Nanobody changes against a PhnB-like domain: what each one does at the interface

The residue to notice first on this site is an arginine in a strand, the only one there, with acidic, hydrophobic and proline residues around it. The target is a PhnB-like domain-containing protein from Eubacteriales, and the sequence below may be just one domain of it. The binder is a nanobody, and numbering runs sequentially along each chain.

Target sequence: MITPFINFAGRCSEALAFYEKVLGGQDKRVMYYKDAPPNPDFPIPDNMKDYVLHAEMTICGTKVSFSDTQQDVVRGDMISLAINYPTADEVKDAFNRLKEDGEVLMELAPQFFSPMYGWVKDKFGIGWQIICQ

Starting nanobody: QVQLVETGGGLVQPGGSLRLSCTASGFTLSNALMTWYRQAPGKQRELVAVIYDLRNFINYTDSVRGRFTISRDNTKNMVYLQMNSLKPEDTAVYYCNVLFDDSWGQGTQVTVSS

Predicted structure:
């Protein structure tokens, strides 16, 4: 089994709230760095205490894992997540919500493989392909 | 399906040592946040130790810091808890788990008694 795991460098809590709102993410569970007692061998900087050590959320029936790394993350476009909706209206709604402050890679249009398809990179740099049958 | 089995508990005198083992199946440990919890009679289950290799993170509750050591062997898909300088207040059933997994094993009983 493959599980999506999305790394952020401090924006994880913001992203979780965004995906809850725009994708109907459910069953959010979060452990912050501050939820662990202080450890002299692994000190937590004050600026990271509210960062996410580990989180999980179910997005469109798939459990996705999330974390804030202590290092910067490199954004790429080799991997995107595909969301399948039953209808073109749902595709349009999700695409329009996801593209807010993001980058449209491929505008909504019918394609030979789908009545409605769009490809967007959201404001956190995550690529989403939104498709219906 | 995640399945975890705890072993290594027993009866030990104060000041003694025990090593608990947690055997994992149904998943790969390398990205999992692994925990040890304990539950003493009449008390709620409490977090004892955390290990998360992905974030190079190890932590302990204050009452066991310096006495307990959590470790893992990803090649054997196992997690350990080395317990030294045991005290009567460490008496509990010890459980290992993946963070946010609602399924618990049987646990392993640790009894520290003179």
């Amino acid at each position: 089994m493959i599980t999506p795991f999305i790394n952020f460098a401090g924006r994880c809590s913001e992203a979780l709230a965004f995906y809850e709102k725009v994708l109907g993410g459910q069953d959010k569970r979060v452990m912050y760095y501050k939820d662990a007692p202080p450890n002299p061998d692994f000190p937590i900087p004050d600026n990271m205490k509210d960062y996410v050590l580990h989180a999980e959320m179910t997005i469109c029936g798939t459990k996705v894992s999330f974390s804030d790394t202590q290092q910067d993350v490199v954004r790429g476009d080799m991997i995107s997540l595909a969301i399948n909706y039953p209808t073109a209206d749902e595709v349009k709604d999700a695409f329009n919500r996801l593209k807010e402050d993001g980058e449209v890679l491929m505008e909504l249009a019918p394609q030979f493989f789908s009545p409605m398809y769009g490809w967007v990179k959201d404001k956190f740099g995550i690529g989403w392909q939104i498709i219906c049958q | 399906q995640v399945q975890l089995v705890e072993t290594g508990g027993g009866l030990v005198q104060p000041g003694g040592s025990l090593r608990l083992s947690c055997t994992a199946s149904g998943f790969t440990l390398s990205n999992a946040l692994m925990t040890w919890y304990r539950q003493a009679p009449g008390k709620q289950r409490e977090l004892v130790a955390v290990i998360y290799d992905l974030r190079n993170f190890i932590n302990y509750t204050d009452s066991v810091r310096g006495r307990f050591t959590i470790s893992r062997d990803n090649t054997k898909n196992m997690v350990y808890l080395q317990m030294n300088s045991l005290k009567p207040e460490d008496t509990a059933v010890y459980y290992c788990n993946v963070l946010f997994d609602d399924s618990w094993g049987q646990g392993t009983q640790v009894t520290v008694s003179s």

Every structure and every better-or-worse call here comes from computed interface quality; nothing has been tested in the lab.

The arginine is target R29. In the starting model, binder D102 forms a salt bridge with it, while F100 packs on R29, V30, M31, H54 and E56 and makes a backbone H-bond to R29. L99 packs on M31 and H54. Binder L33, Y52, R55 and F57 all pack on target L53. R55 also H-bonds to N7, S67 and the backbone of D68, and N59 H-bonds to the backbone of P37 in a proline-rich loop. This starting design is the first template; each mutant below is compared with the template at that point.

1. The first mutant carried F57->S and I58->Y, both in CDR2. It is predicted to bind far worse, so the template stayed. F57 had packed on target Y33, A36 and L53, whereas I58 only grazed N39. The new side chains could not be placed reliably. Serine is small and polar, so a likely reason is lost hydrophobic packing at 57, though the change at 58 came with it.

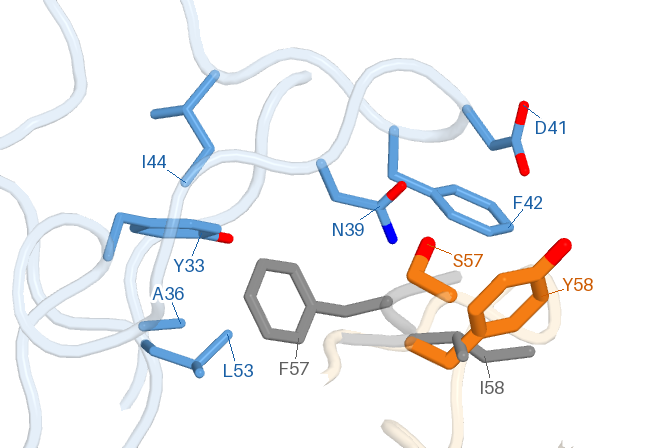
Binder changes F57->S and I58->Y laid onto the earlier design's pose, with the old side chains gray, the new ones orange and target residues including Y33, A36, N39 and L53 blue. Throughout, dashed lines are the polar contacts of just the one model drawn; the discussion ignores those that don't recur across predictions.

2. L54->W and I58->A made up the next mutant, and by the score it is far inferior to the template, which was kept. L54 had packed on target F5, and I58 had its slight touch on N39. The model gives no dependable position for either replacement. Tryptophan is much bulkier than leucine, so crowding near F5 is a possible cause, but the pair was never separated.

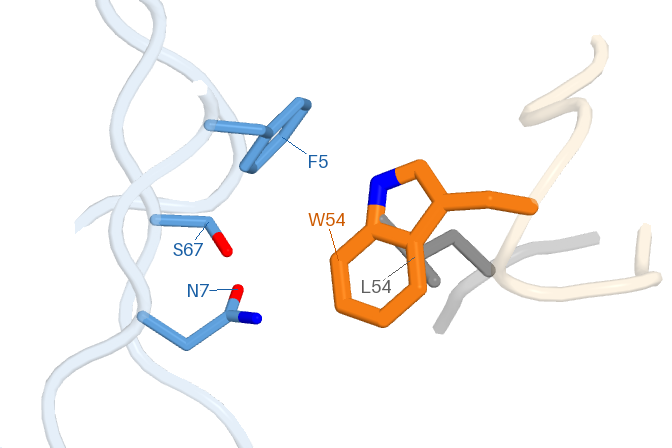
Binder change L54->W near target F5, N7 and S67.

3. Next came L54->F with N59->F. The predicted effect is strongly negative, and the template did not change. L54 had packed on F5; N59 had packed on A36 and used its side chain to H-bond to the backbone of P37. Where the two phenylalanines would settle is uncertain. A phenylalanine side chain cannot H-bond as asparagine's does, which may account for part of the loss.

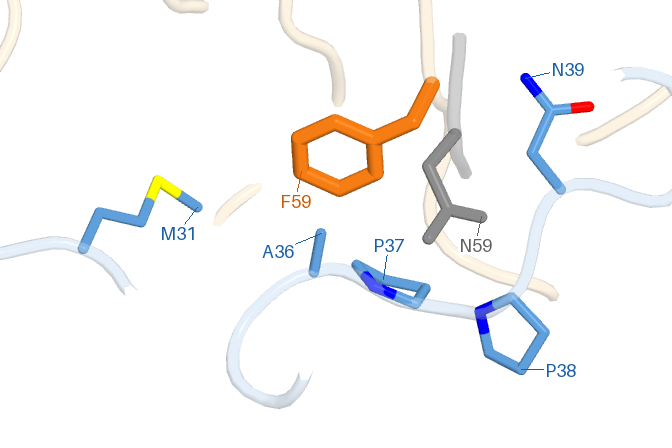
Binder change N59->F near target M31, A36, P37, P38 and N39.

4. Y52->H and N56->F were combined in this mutant. The modelled interface deteriorates badly, leaving the template as it was. Y52 had packed on L53 and H-bonded to H54, while N56 made only a marginal contact with F42. The new contacts cannot be read with confidence. Histidine is smaller and more polar than tyrosine, so weaker packing on L53 is a reasonable inference, with N56->F an equally untested suspect.

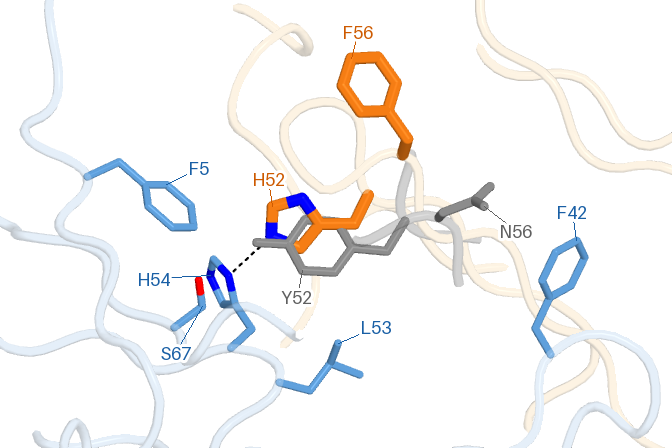
Binder changes Y52->H and N56->F near target F5, F42, L53, H54 and S67.

5. This mutant joined N59->P in CDR2 to F100->Y in CDR3. It is computed to be unfavorable, by a clear but not extreme margin, and the template held. N59 had supplied the side-chain H-bond to the P37 backbone; F100 had covered R29, V30, M31, H54 and E56. The mutant's own contacts are unresolved. Proline's side chain cannot form that H-bond, which is one plausible cost. Tyrosine stays aromatic but adds a polar hydroxyl, and its share is unknown.

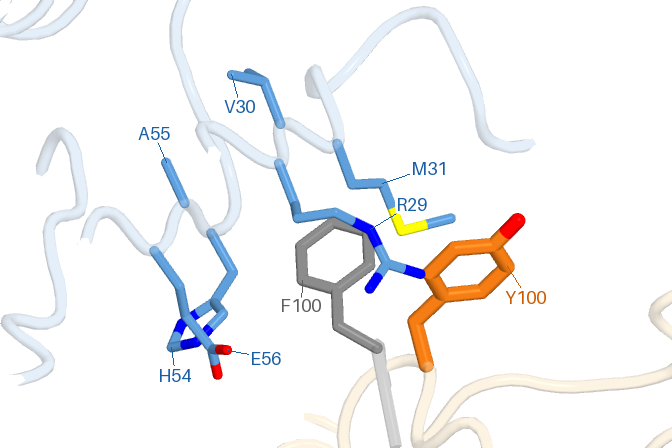
Binder change F100->Y laid onto the earlier design's pose, near target R29, V30, M31, H54, A55 and E56.

6. R55->Q and F100->R came next, and the mutant is inferior by the score, so nothing was carried forward. R55 had H-bonded to N7, S67 and the D68 backbone while packing on L53, D68 and T69. F100 had packed across the R29 strand. Neither new side chain has a trustworthy placement. Putting a positive charge at 100, close to target R29, probably invites repulsion, but losing R55 could matter as well.

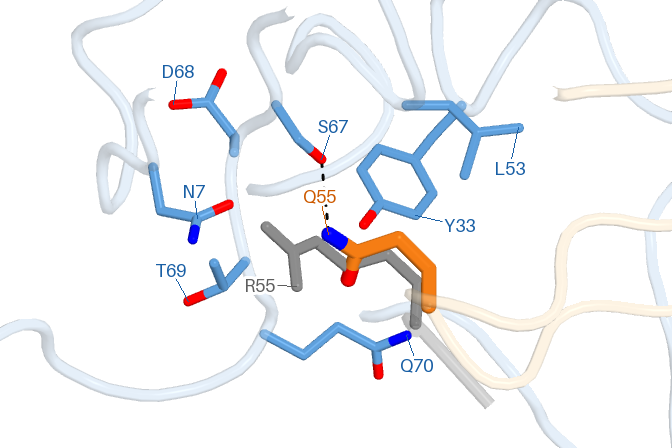
Binder change R55->Q near target N7, Y33, L53, S67, D68, T69 and Q70.

7. Three changes arrived together: N31->M in CDR1, plus Y52->Q and I58->Y in CDR2. This mutant is predicted to bind far worse, and the template remained in place. N31 had no steady target contact and I58 very little, whereas Y52 had packed on L53 and H-bonded to H54. The replacements' contacts are not dependable. Glutamine lacks an aromatic ring, so poorer packing on L53 is the likeliest reading, not a proven one.

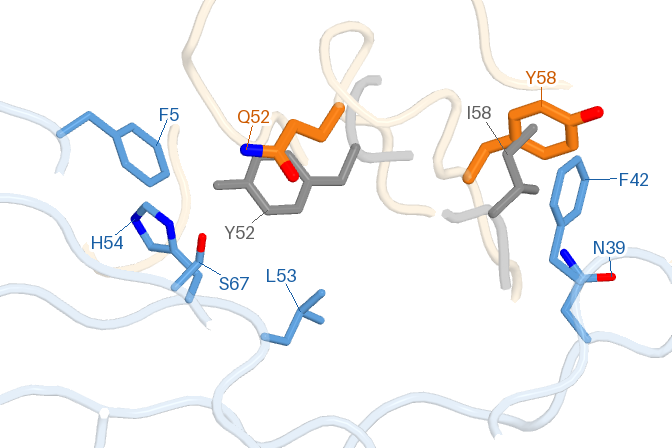
Binder changes Y52->Q and I58->Y near target F5, N39, F42, L53, H54 and S67.

8. I58->L and N59->T formed this mutant. It is superior by the score, and both changes went into the new template. L58 gained a backbone H-bond to N39. T59 kept a side-chain H-bond to the P37 backbone, added one to the P38 backbone, and packed on P37 where N59 had packed on A36. Elsewhere, L47 now packed on P37 and F100 on A55. Threonine offers both a hydroxyl and a methyl, which probably suits a proline-rich loop, though the two changes cannot be credited separately.

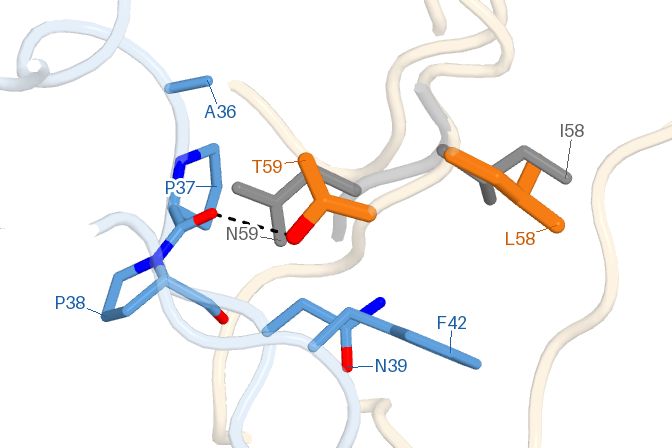
Binder changes N59->T and I58->L near target A36, P37, P38, N39 and F42.

9. On that template, L54->N, R55->K and T59->F were combined. The predicted effect is strongly negative, and the template was retained. L54 by now only brushed F5, while R55 H-bonded to N7 and S67 and packed on L53 and T69. T59 held the P37 and P38 backbones. No new contact could be assigned reliably. Phenylalanine cannot replace threonine's side-chain H-bonds, a likely part of the loss. Lysine keeps the positive charge at 55, yet that did not rescue the mutant.

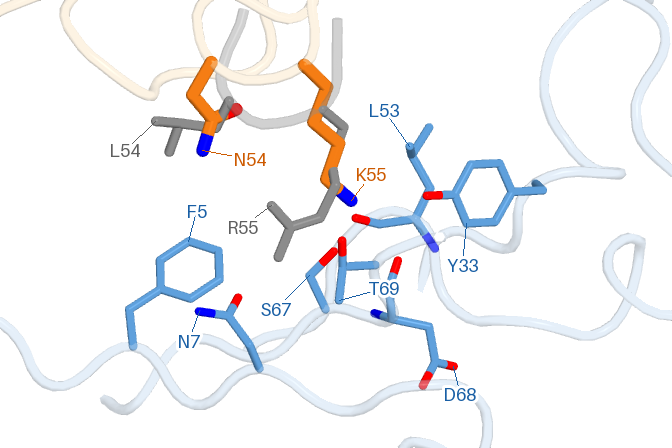
Binder changes R55->K and L54->N laid onto the earlier design's pose, near target F5, N7, Y33, L53, S67, D68 and T69.

10. R55->N and T59->N made the next mutant, and its modelled interface deteriorates sharply; the template stood. R55 had its H-bonds to N7 and S67 and its packing on L53 and T69, and T59 its hold on the proline loop. The asparagines' positions are too uncertain to interpret. Asparagine is shorter than arginine and uncharged, so reduced reach at 55 is a fair inference, though 59 changed too.

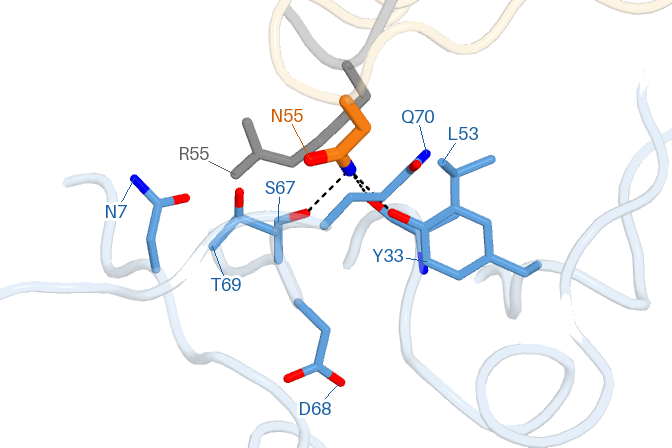
Binder change R55->N near target N7, Y33, L53, S67, D68, T69 and Q70.

11. Here L58->I restored the original residue at 58, and D101->N altered CDR3. The mutant is computed to be favorable, and both changes joined the template. The contacts do not explain this: I58 lost the backbone H-bond to N39 and returned to a faint touch, and residue 101 had no steady target contact before or after.

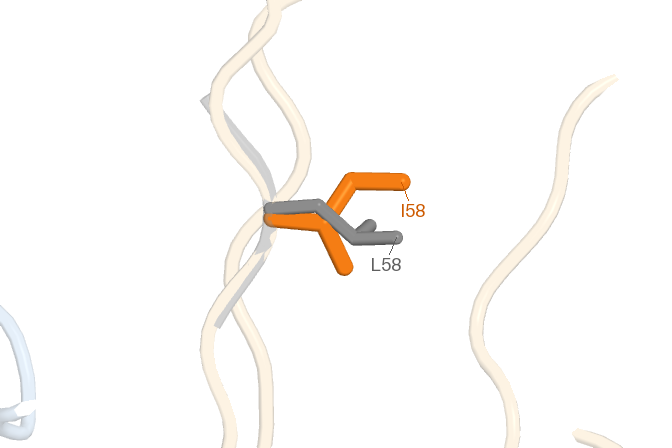
Binder change L58->I, with no target residue close enough to be drawn.

12. T28->S and N31->G, both in CDR1, followed. The score is essentially unchanged, and the template was not replaced. Neither position had a steady target contact before or after, which fits a neutral result.

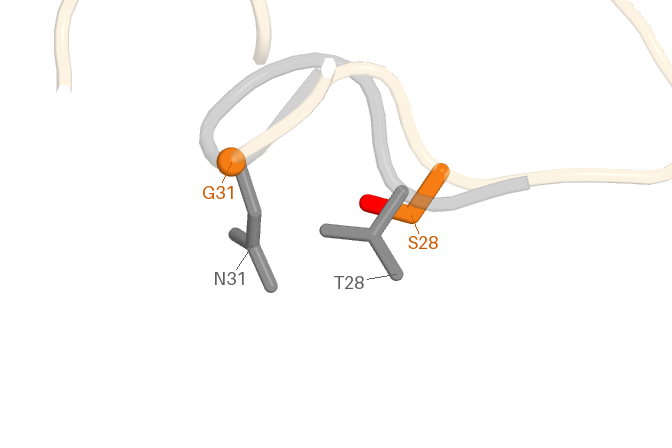
Binder changes T28->S and N31->G, with no target residue close enough to be drawn.

13. A32->P, R55->N and T59->N were made together. This mutant is predicted to bind far worse, so the template carried on. This time the contacts were readable. N55 H-bonded to Y33, S67 and the L53 backbone, packed on L53 and made a backbone H-bond to Q70, but it lost N7, T69 and the D68 backbone. N59 kept T59's contacts with P37. F100 gained a backbone H-bond to R29, and L33 lost its packing on M31. Position 32 touched nothing steadily. The contact changes are mixed and do not fully explain so large a drop.

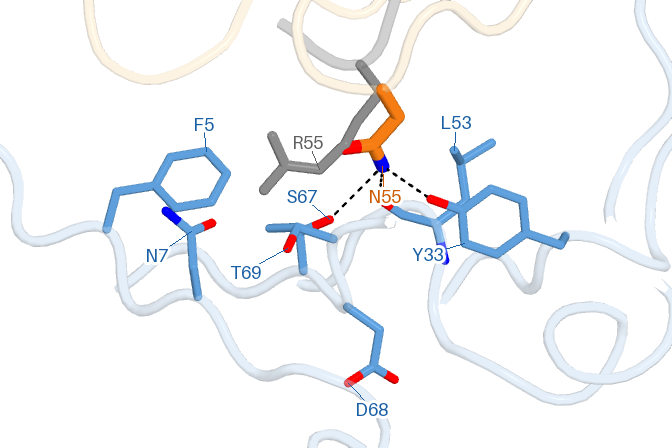
Binder change R55->N near target F5, N7, Y33, L53, S67, D68 and T69.

14. I58->L returned, now alongside F100->V. The mutant is inferior by the score, and the template was kept. L58 regained its backbone H-bond to N39. V100 packed only on E56, whereas F100 had covered R29, V30, M31, A55 and E56; L99 and D102 picked up packing on R29. Valine is smaller and has no ring, so lost coverage of the strand is the probable reason.

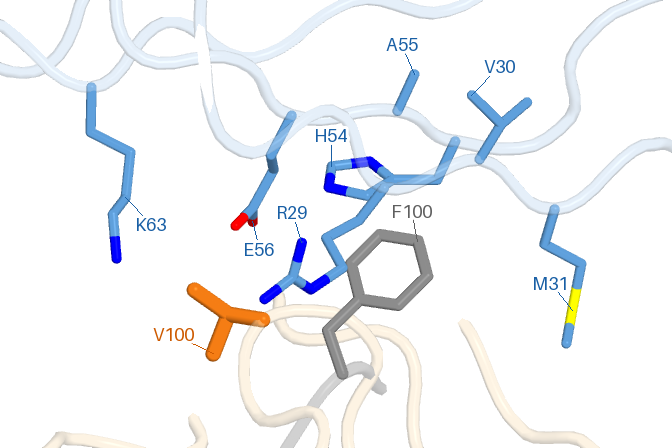
Binder change F100->V near target R29, V30, M31, H54, A55, E56 and K63.

15. Three neighbors in CDR1 changed at once: S30->A, N31->G and A32->K. The modelled interface improves, and all three entered the template. None had a steady target contact before or after, so the contacts give no reason. N31->G had also been part of the neutral mutant 12, but the gain still cannot be assigned to one change.

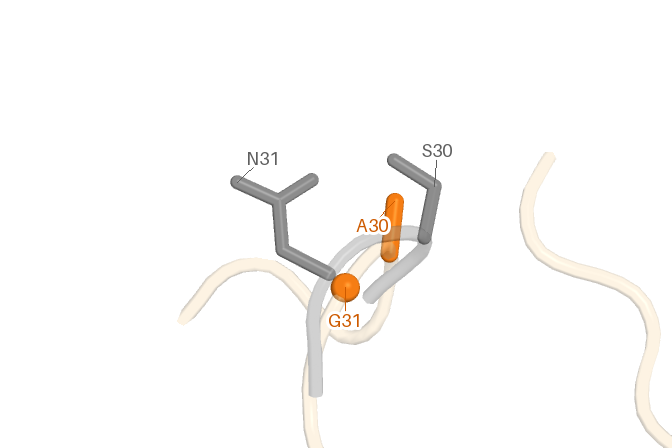
Binder changes S30->A and N31->G, with no target residue close enough to be drawn.

16. L54->F, R55->N and F57->L were combined in CDR2. The mutant is computed to be unfavorable, and the template stayed. F54 packed on F5, where L54 had barely reached, and F100 gained packing on H54. Against that, N55 swapped N7 and T69 for an H-bond to Y33, while L57 kept L53 but lost Y33 and A36. Leucine is smaller than phenylalanine and not aromatic, so reduced packing at 57 probably contributed.

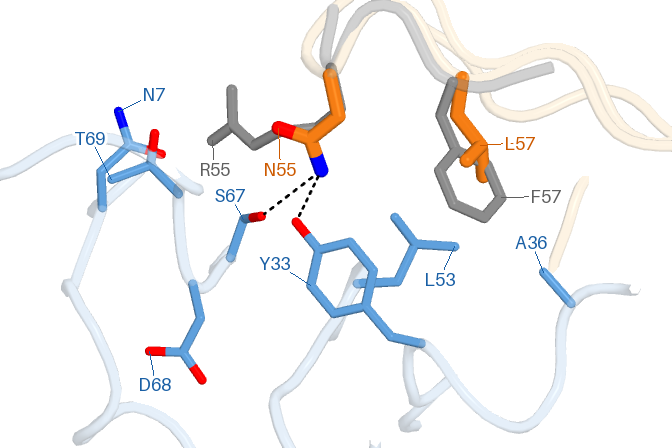
Binder changes R55->N and F57->L near target N7, Y33, A36, L53, S67, D68 and T69.

The best design overall is therefore the template from mutant 15, which differs from the start by S30->A, N31->G, A32->K, N59->T and D101->N. It is predicted to bind far better than the starting design.

Final nanobody: QVQLVETGGGLVQPGGSLRLSCTASGFTLAGKLMTWYRQAPGKQRELVAVIYDLRNFITYTDSVRGRFTISRDNTKNMVYLQMNSLKPEDTAVYYCNVLFNDSWGQGTQVTVSS

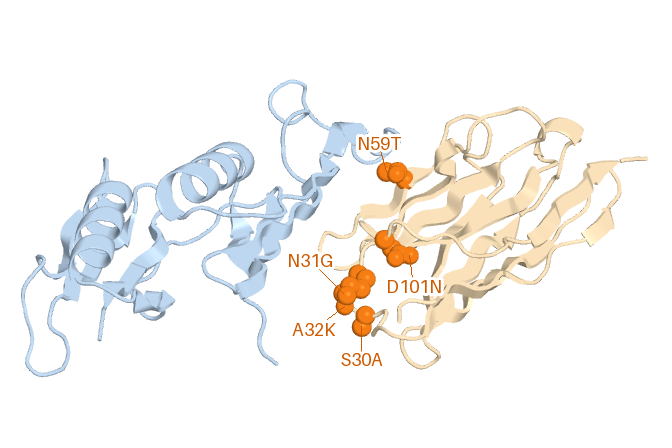
The whole final complex, with the target pale blue, the binder pale orange and the side chains that differ from the start shown as orange spheres.

What does this target want from a binder? The predictions favor an aromatic, nonpolar side chain at 100 over the R29 strand: tyrosine, arginine and valine all appeared in losing mutants, though always with another change. D102 was never altered, and its acid pairs sensibly with R29. Around L53, they favor keeping Y52 and F57 as large aromatics and R55 as arginine, since glutamine, lysine and asparagine at 55 all came in worse mutants. At 59, a small side chain that can H-bond to the proline loop looks best: threonine was in the winning template, while phenylalanine and proline appeared only in losers. L54 is best left alone, as tryptophan, phenylalanine and asparagine brought no gain, even when phenylalanine packed on F5. Position 58 is ambiguous, because leucine and isoleucine each featured in an improvement. The CDR1 changes and D101->N helped only as parts of groups, without visible contacts, so treat them as computed leads rather than rules.